# Binder variants against neuroendocrine convertase 1

The target is the P/Homo B domain of mouse neuroendocrine convertase 1.

Target sequence: NVPEKKECVVKDNNFEPRALKANGEVIVEIPTRACEGQENAIKSLEHVQFEATIEYSRRGDLHVTLTSAVGTSTVLLAERERDTSPNGFKNWDFMSVHTWGENPVGTWTLKITDMSGRMQNEGRIVNWKLILHGTSSQ

Starting minibinder: GPPPPTEEELMREFLRIYRRAQERAEREGDLDLEDARAIADFIRRYFRRASKENQQLLKDGHQFVVQYYQDPERIGEFAEAAELVREFERQQ

The predicted pose of the binder on its target:
């Protein structure tokens, strides 16, 4: 018998877009109680999605890391030299399975960097959601 | 023959393939072609029979491949998986 799988959506309704620049770094801290006290509370993770809209001049120059509340890091997006697209990512679901079994309560960290050396690069992270998939039972 | 795998068993296998692909990509800075093929092959074989909820998870796998394989010569190899995902998106 398998526990019922649940989904908890974590978002910041007051998030203002943040600039991304060449040789720059953006850190977004994401505190969550993981829907504690609700029917969809998550106590044991299976996988997570970071859904984001990101604008960038050359998206292959971006590196994106998600660090869980307990410190597990996933590289959601590595630099890709051949990806020269100026189109960014639109409501793109980045997925991690590195956090399987963790309790998600606490502060997650999203880090976006461009270390390419292309000083003309520019863009911004427009919005995001952290979607926690798992179970309410331990 | 043996009974066909359950959807739960199939999705557990998919997540195992995906995890290994992501860990290797993180370590190497590029998606290994064999891992990309394994993801695409799984999508081709099982996408249509998966629930809508699990089709979304398979779509996430496809998006992971697309993150690395933008070259027209390479992306053409994954065209069948891309068509399945595109069809799913049109129905949303």
């Amino acid at each position: 018998n398998v526990p019922e799988k649940k989904e908890c959506v974590v978002k910041d309704n007051n998030f203002e877009p943040r600039a991304l620049k060449a040789n720059g770094e953006v850190i977004v801290e994401i505190p969550t109680r993981a829907c504690e006290g609700q029917e969809n509370a998550i106590k044991s993770l299976e996988h997570v999605q970071f859904e984001a809209t990101i604008e960038y001049s050359r998206r292959g120059d971006l590196h994106v890391t998600l660090t869980s509340a307990v410190g597990t890091s996933t590289v959601l997006l590595a630099e890709r030299e051949r990806d020269t697209s100026p189109n960014g990512f639109k409501n793109w679901d980045f997925m991690s399975v590195h956090t399987w079994g963790e309790n998600p309560v606490g502060t997650w960290t999203l880090k976006i960097t461009d270390m390419s050396g292309r000083m003309q690069n520019e863009g911004r992270i427009v919005n995001w959601k952290l979607i926690l998939h798992g179970t309410s039972s331990q | 023959g043996p009974p066909p795998p359950t959807e739960e068993e199939l999705m557990r296998e998919f997540l195992r393939i995906y995890r290994r692909a992501q860990e290797r990509a993180e370590r190497e800075g590029d998606l290994d072609l064999e891992d990309a093929r394994a993801i695409a092959d799984f999508i081709r074989r099982y996408f249509r029979r998966a629930s809508k909820e699990n089709q979304q998870l398979l779509k996430d796998g496809h998006q992971f491949v697309v993150q690395y394989y933008q070259d027209p010569e390479r992306i053409g190899e994954f065209a069948e998986a891309a068509e399945l995902v595109r069809e799913f998106e049109r129905q949303q």

All structures and binding outcomes here are computed predictions, not experimental measurements.

1. Y68S in binder helix 3, with D71Y in the following loop, is predicted to be strongly unfavorable for binding. Y68 lies against target A78 and R80, while D71 only grazes target R82. The variant cannot be placed reliably on the target, so there are no new contacts to explain the loss. The starting sequence remains the working design.

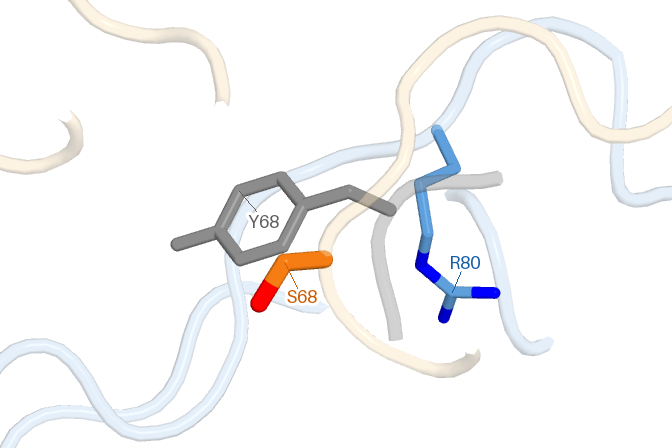
Y68S near target R80, with the old binder laid onto the new pose, the old side chain gray, the new one orange and the target blue. Throughout, dashed lines are the polar contacts of just the one model drawn; only those that persist from model to model count as bonds in the text.

2. What Q22R and E23R in helix 1 produce is much weaker predicted binding. Both original residues rest against target H98, and Q22 also meets target T74 and hydrogen-bonds to the backbone of target M95. Two long, positive side chains may fit poorly here, but no dependable pose emerges to show it. Neither change is kept.

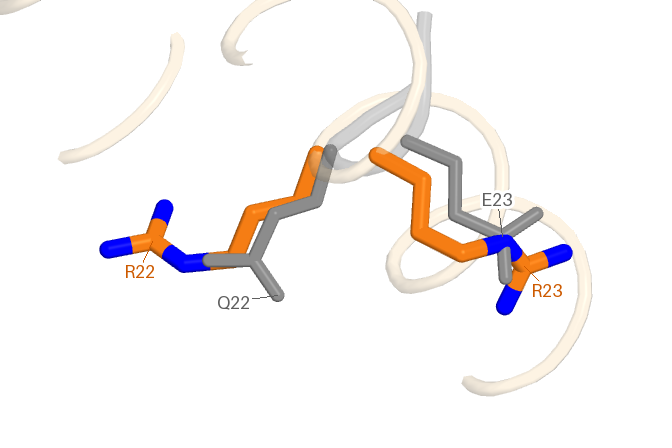
Q22R and E23R, with the old binder laid onto the new pose.

3. L15M, R19T and E26I in helix 1, compared with the working design, produce looser predicted binding. Binder M15 keeps target W100 and adds V97, but T19 loses arginine's hydrogen bond to the target V97 backbone. I26 packs against target V75 and A78 without glutamate's bond to H98. The whole binder also shifts, making blame hard to assign, and the set is dropped.

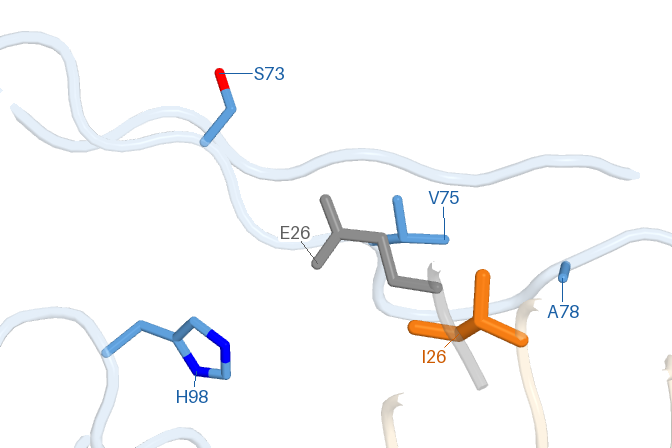
E26I with target S73, V75, A78 and H98.

4. With Q56R and D60A in helix 3, predicted binding improves greatly. Position 56 trades a hydrogen bond to target D93 for a salt bridge to target E51, though it nears the positive target K129. D60 hydrogen-bonds to target Q49 but holds a negative charge beside target D93; alanine simply packs against D93 and M95. Salt bridges also form from binder K59 to target D93 and from binder E8 to target K5. Relief of charge repulsion is a plausible cause, although neither change is tested alone. Both enter the working design.

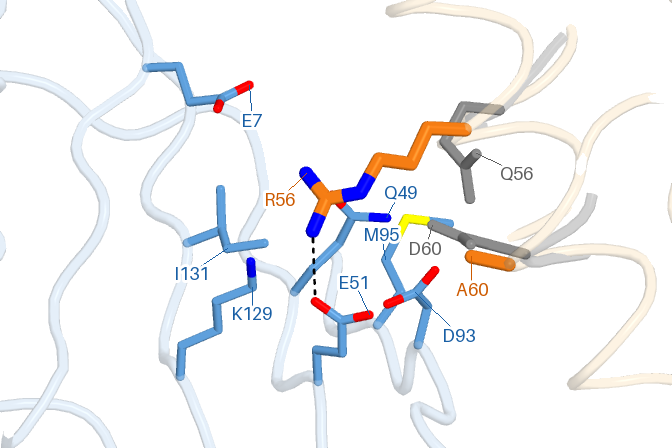
D60A and Q56R with target Q49, E51, D93, M95 and K129.

5. The Y18F, Q70P mutant should bind the target slightly more avidly than the working design. In helix 1, F18 keeps tyrosine's packing on target M95 and V97 without its hydrogen bond to the M95 backbone. In the loop after helix 3, P70 gives up hydrogen bonds to target R59 and D83. These losses do not explain the gain, but they suggest the bonds are dispensable. Both changes are kept.

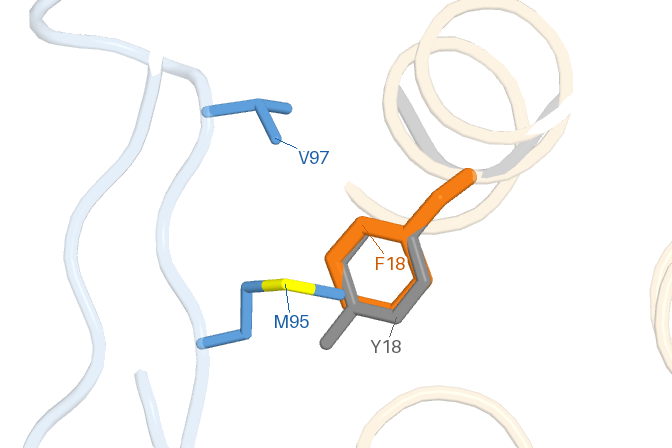
Y18F with target M95 and V97.

6. E26L in helix 1 has essentially no effect on predicted binding. Leucine retains contact with target V75 but cannot make glutamate's hydrogen bonds to the V75 backbone and target H98. Binder R19 regains its bond to the target V97 backbone, one of several adjustments that may compensate. The working design keeps E26.

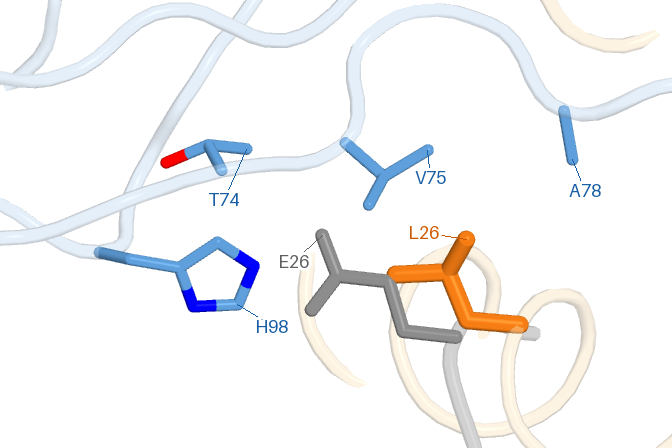
E26L with target T74, V75, A78 and H98.

7. F18Y and E26M, both in helix 1, yield weaker predicted binding. Tyrosine restores the hydrogen bond to the target M95 backbone, while methionine lies against target T74, V75 and H98 without glutamate's hydrogen bonds. Leucine loses those same bonds at little cost, so their absence alone is an unlikely explanation. Neither change is carried forward.

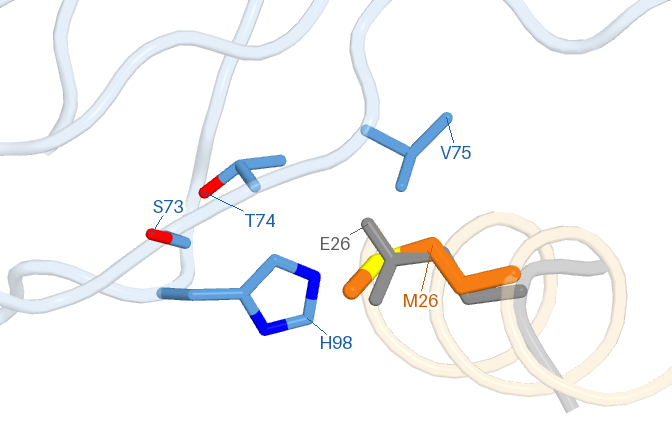
E26M with target S73, T74, V75 and H98.

8. M11A, D30T and E53R, set against the working design, produce far looser predicted binding. M11 in helix 1 has no consistent partner, loop residue D30 forms a salt bridge with target R82, and E53 in helix 3 sits near the like-charged target E7. Losing the bridge could matter, but without a trustworthy pose the cause stays open. All three are discarded.

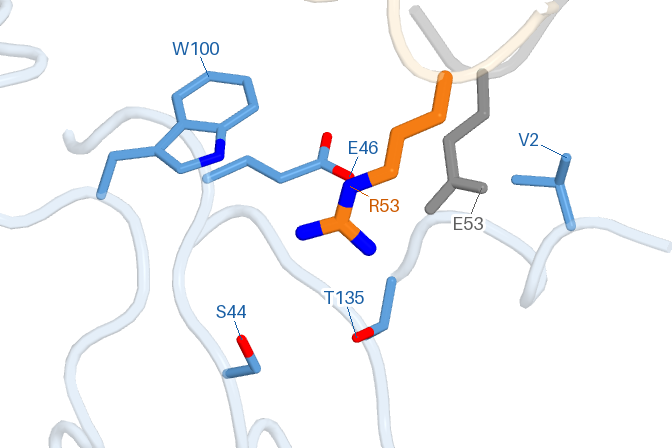
E53R near target V2, S44, E46, W100 and T135, with the old binder laid onto the new pose.

9. With Q63L in helix 3, predicted binding improves slightly. Glutamine rests on target W92 and hydrogen-bonds to the backbone of target D93, whereas leucine packs against both of these strand residues. A nonpolar surface beside the tryptophan ring may repay the lost bond. L63 joins the working design.

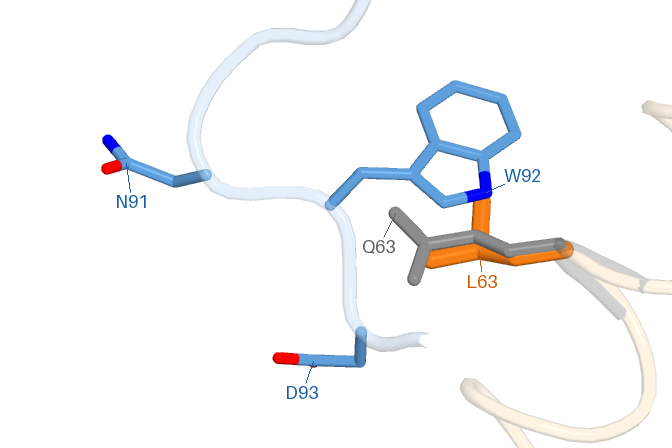
Q63L with target N91, W92 and D93.

10. The E23T, Y68A mutant should bind about as well as the working design. Position 23 in helix 1 only brushes target H98 either way. In helix 3, alanine loses most of tyrosine's contact with target R80, while binder D71 gains a possibly compensating salt bridge to target R82. The aromatic ring appears inessential here, but neither change is adopted.

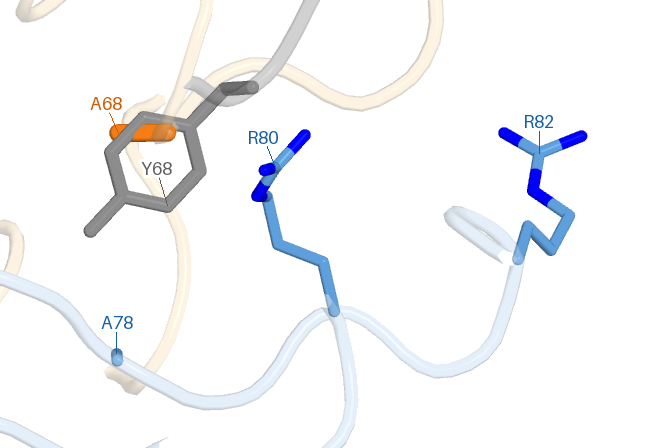
Y68A with target A78, R80 and R82.

11. F18L with L63R is predicted to be roughly neutral for binding. In helix 1, leucine covers target M95 and V97 as phenylalanine does. In helix 3, arginine stays against target W92, adding a salt bridge to target D93 and a hydrogen bond to the target N91 backbone. Binder L57 and A60 lose contact with target M95, perhaps cancelling those gains. The working design is unchanged.

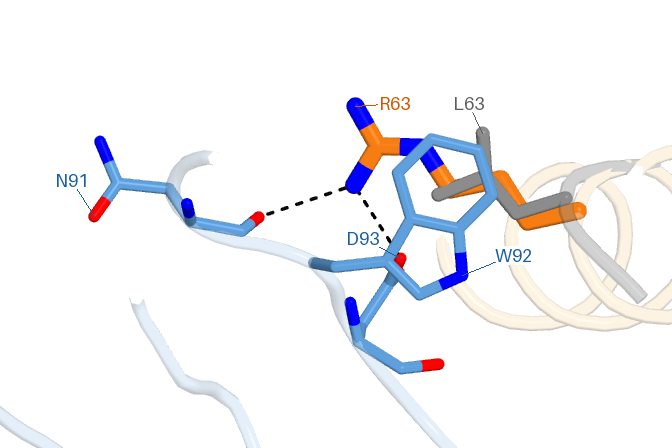
L63R with target N91, W92 and D93.

12. What R12L and F18V in helix 1 and L57Y in helix 3 produce is much weaker predicted binding. L12 settles against target W100, V18 still meets target M95 and V97, and Y57 still meets target H47 and M95. Binder E26, however, loses its hydrogen bonds. Shrinking one side chain and enlarging another around target M95 may distort the fit, though no single change can be blamed. None is kept.

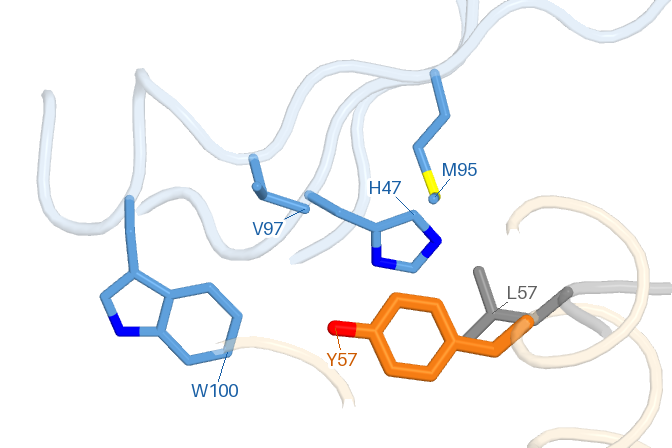
L57Y with target H47, M95, V97 and W100.

13. R19L in helix 1 and V66W in helix 3 give far looser predicted binding than the working design. Each keeps its partner, target V97 and W92 respectively. Elsewhere, binder K59 and L63 lose their interactions with target D93, and binder Q22 exchanges a hydrogen bond to the target V97 backbone for one to H98. Tryptophan's bulk may unsettle helix 3, but its effect is not separated from leucine's. Both are dropped.

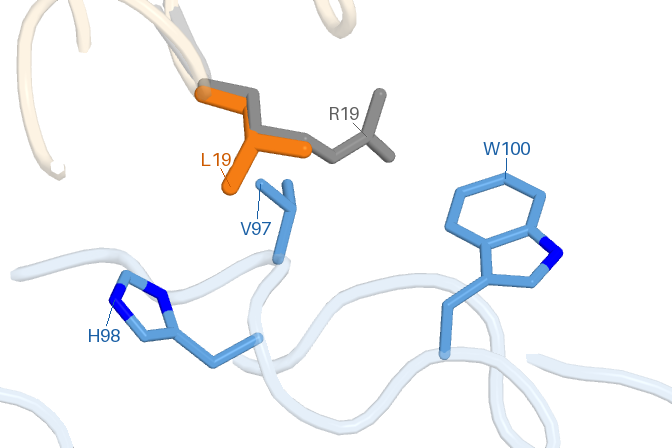
R19L with target V97, H98 and W100.

14. With R19M and E26S in helix 1, predicted binding holds about steady. Methionine keeps contact with target V97 and adds H98, while serine touches target V75 without glutamate's hydrogen bonds. New packing by binder L15 on target M95, V97 and W100 may balance the losses. The working design retains R19 and E26.

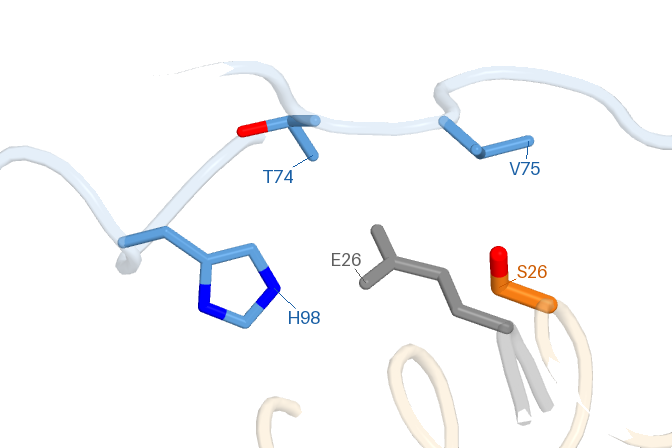
E26S with target T74, V75 and H98.

15. The M11R, R56Q, V66A mutant is expected to bind more avidly than the working design. In helix 1, R11 replaces an unengaged methionine and forms a salt bridge with target E46, which binder L15 now touches too. In helix 3, R56 by this point only skims target Q49, so glutamine gives up little, and A66 still reaches target W92. The new charge pair is the likeliest contributor, although it is not isolated. All three changes are kept.

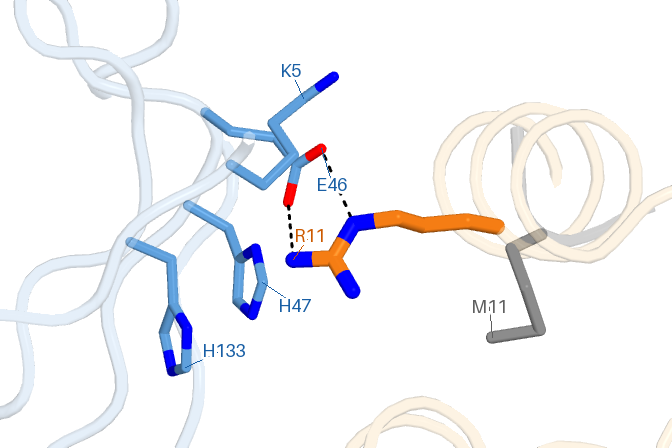
M11R with target K5, E46, H47 and H133.

The best design overall comes from trial 15 and is predicted to bind far better than the start. It carries M11R, Y18F, D60A, Q63L, V66A and Q70P, with position 56 back to glutamine.

Final sequence: GPPPPTEEELRREFLRIFRRAQERAEREGDLDLEDARAIADFIRRYFRRASKENQQLLKAGHLFVAQYYPDPERIGEFAEAAELVREFERQQ

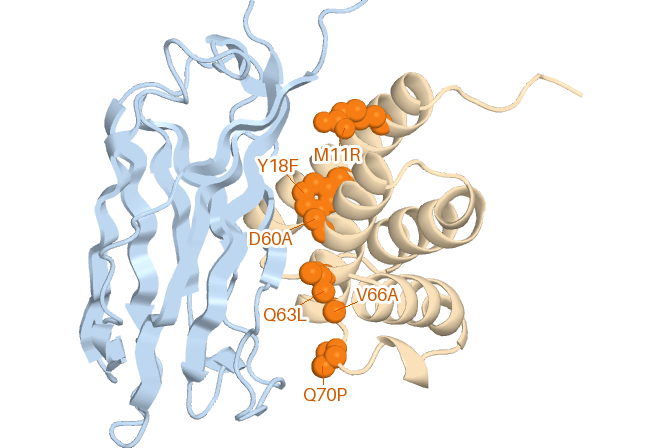
The final complex, with the target pale blue, the binder pale orange and side chains that differ from the start as orange spheres.

The predictions favor nonpolar packing over target W92, M95 and V97. On the binder, that means phenylalanine or perhaps leucine at 18, leucine at 57, alanine at 60 and a small side chain at 66. Leucine at 63 is the only improvement shown by a lone change, although arginine is tolerated there alongside F18L.

Polar contacts surround this patch. Binder Q22 hydrogen-bonds to the target backbone at M95 and V97, and binder Q67, never varied, to target L76, R80 and W92. Binder E8, R11 and K59 pair with the opposite charges of target K5, E46 and D93. Binder position 26 accepts glutamate or leucine, and serine alongside R19M.

The predictions argue against an acidic residue at binder position 60, beside target D93. They also disfavor paired arginines at 22 and 23, and the combinations that put large aromatics at 57 or 66. These warnings come from grouped changes, so they apply less certainly to any single residue.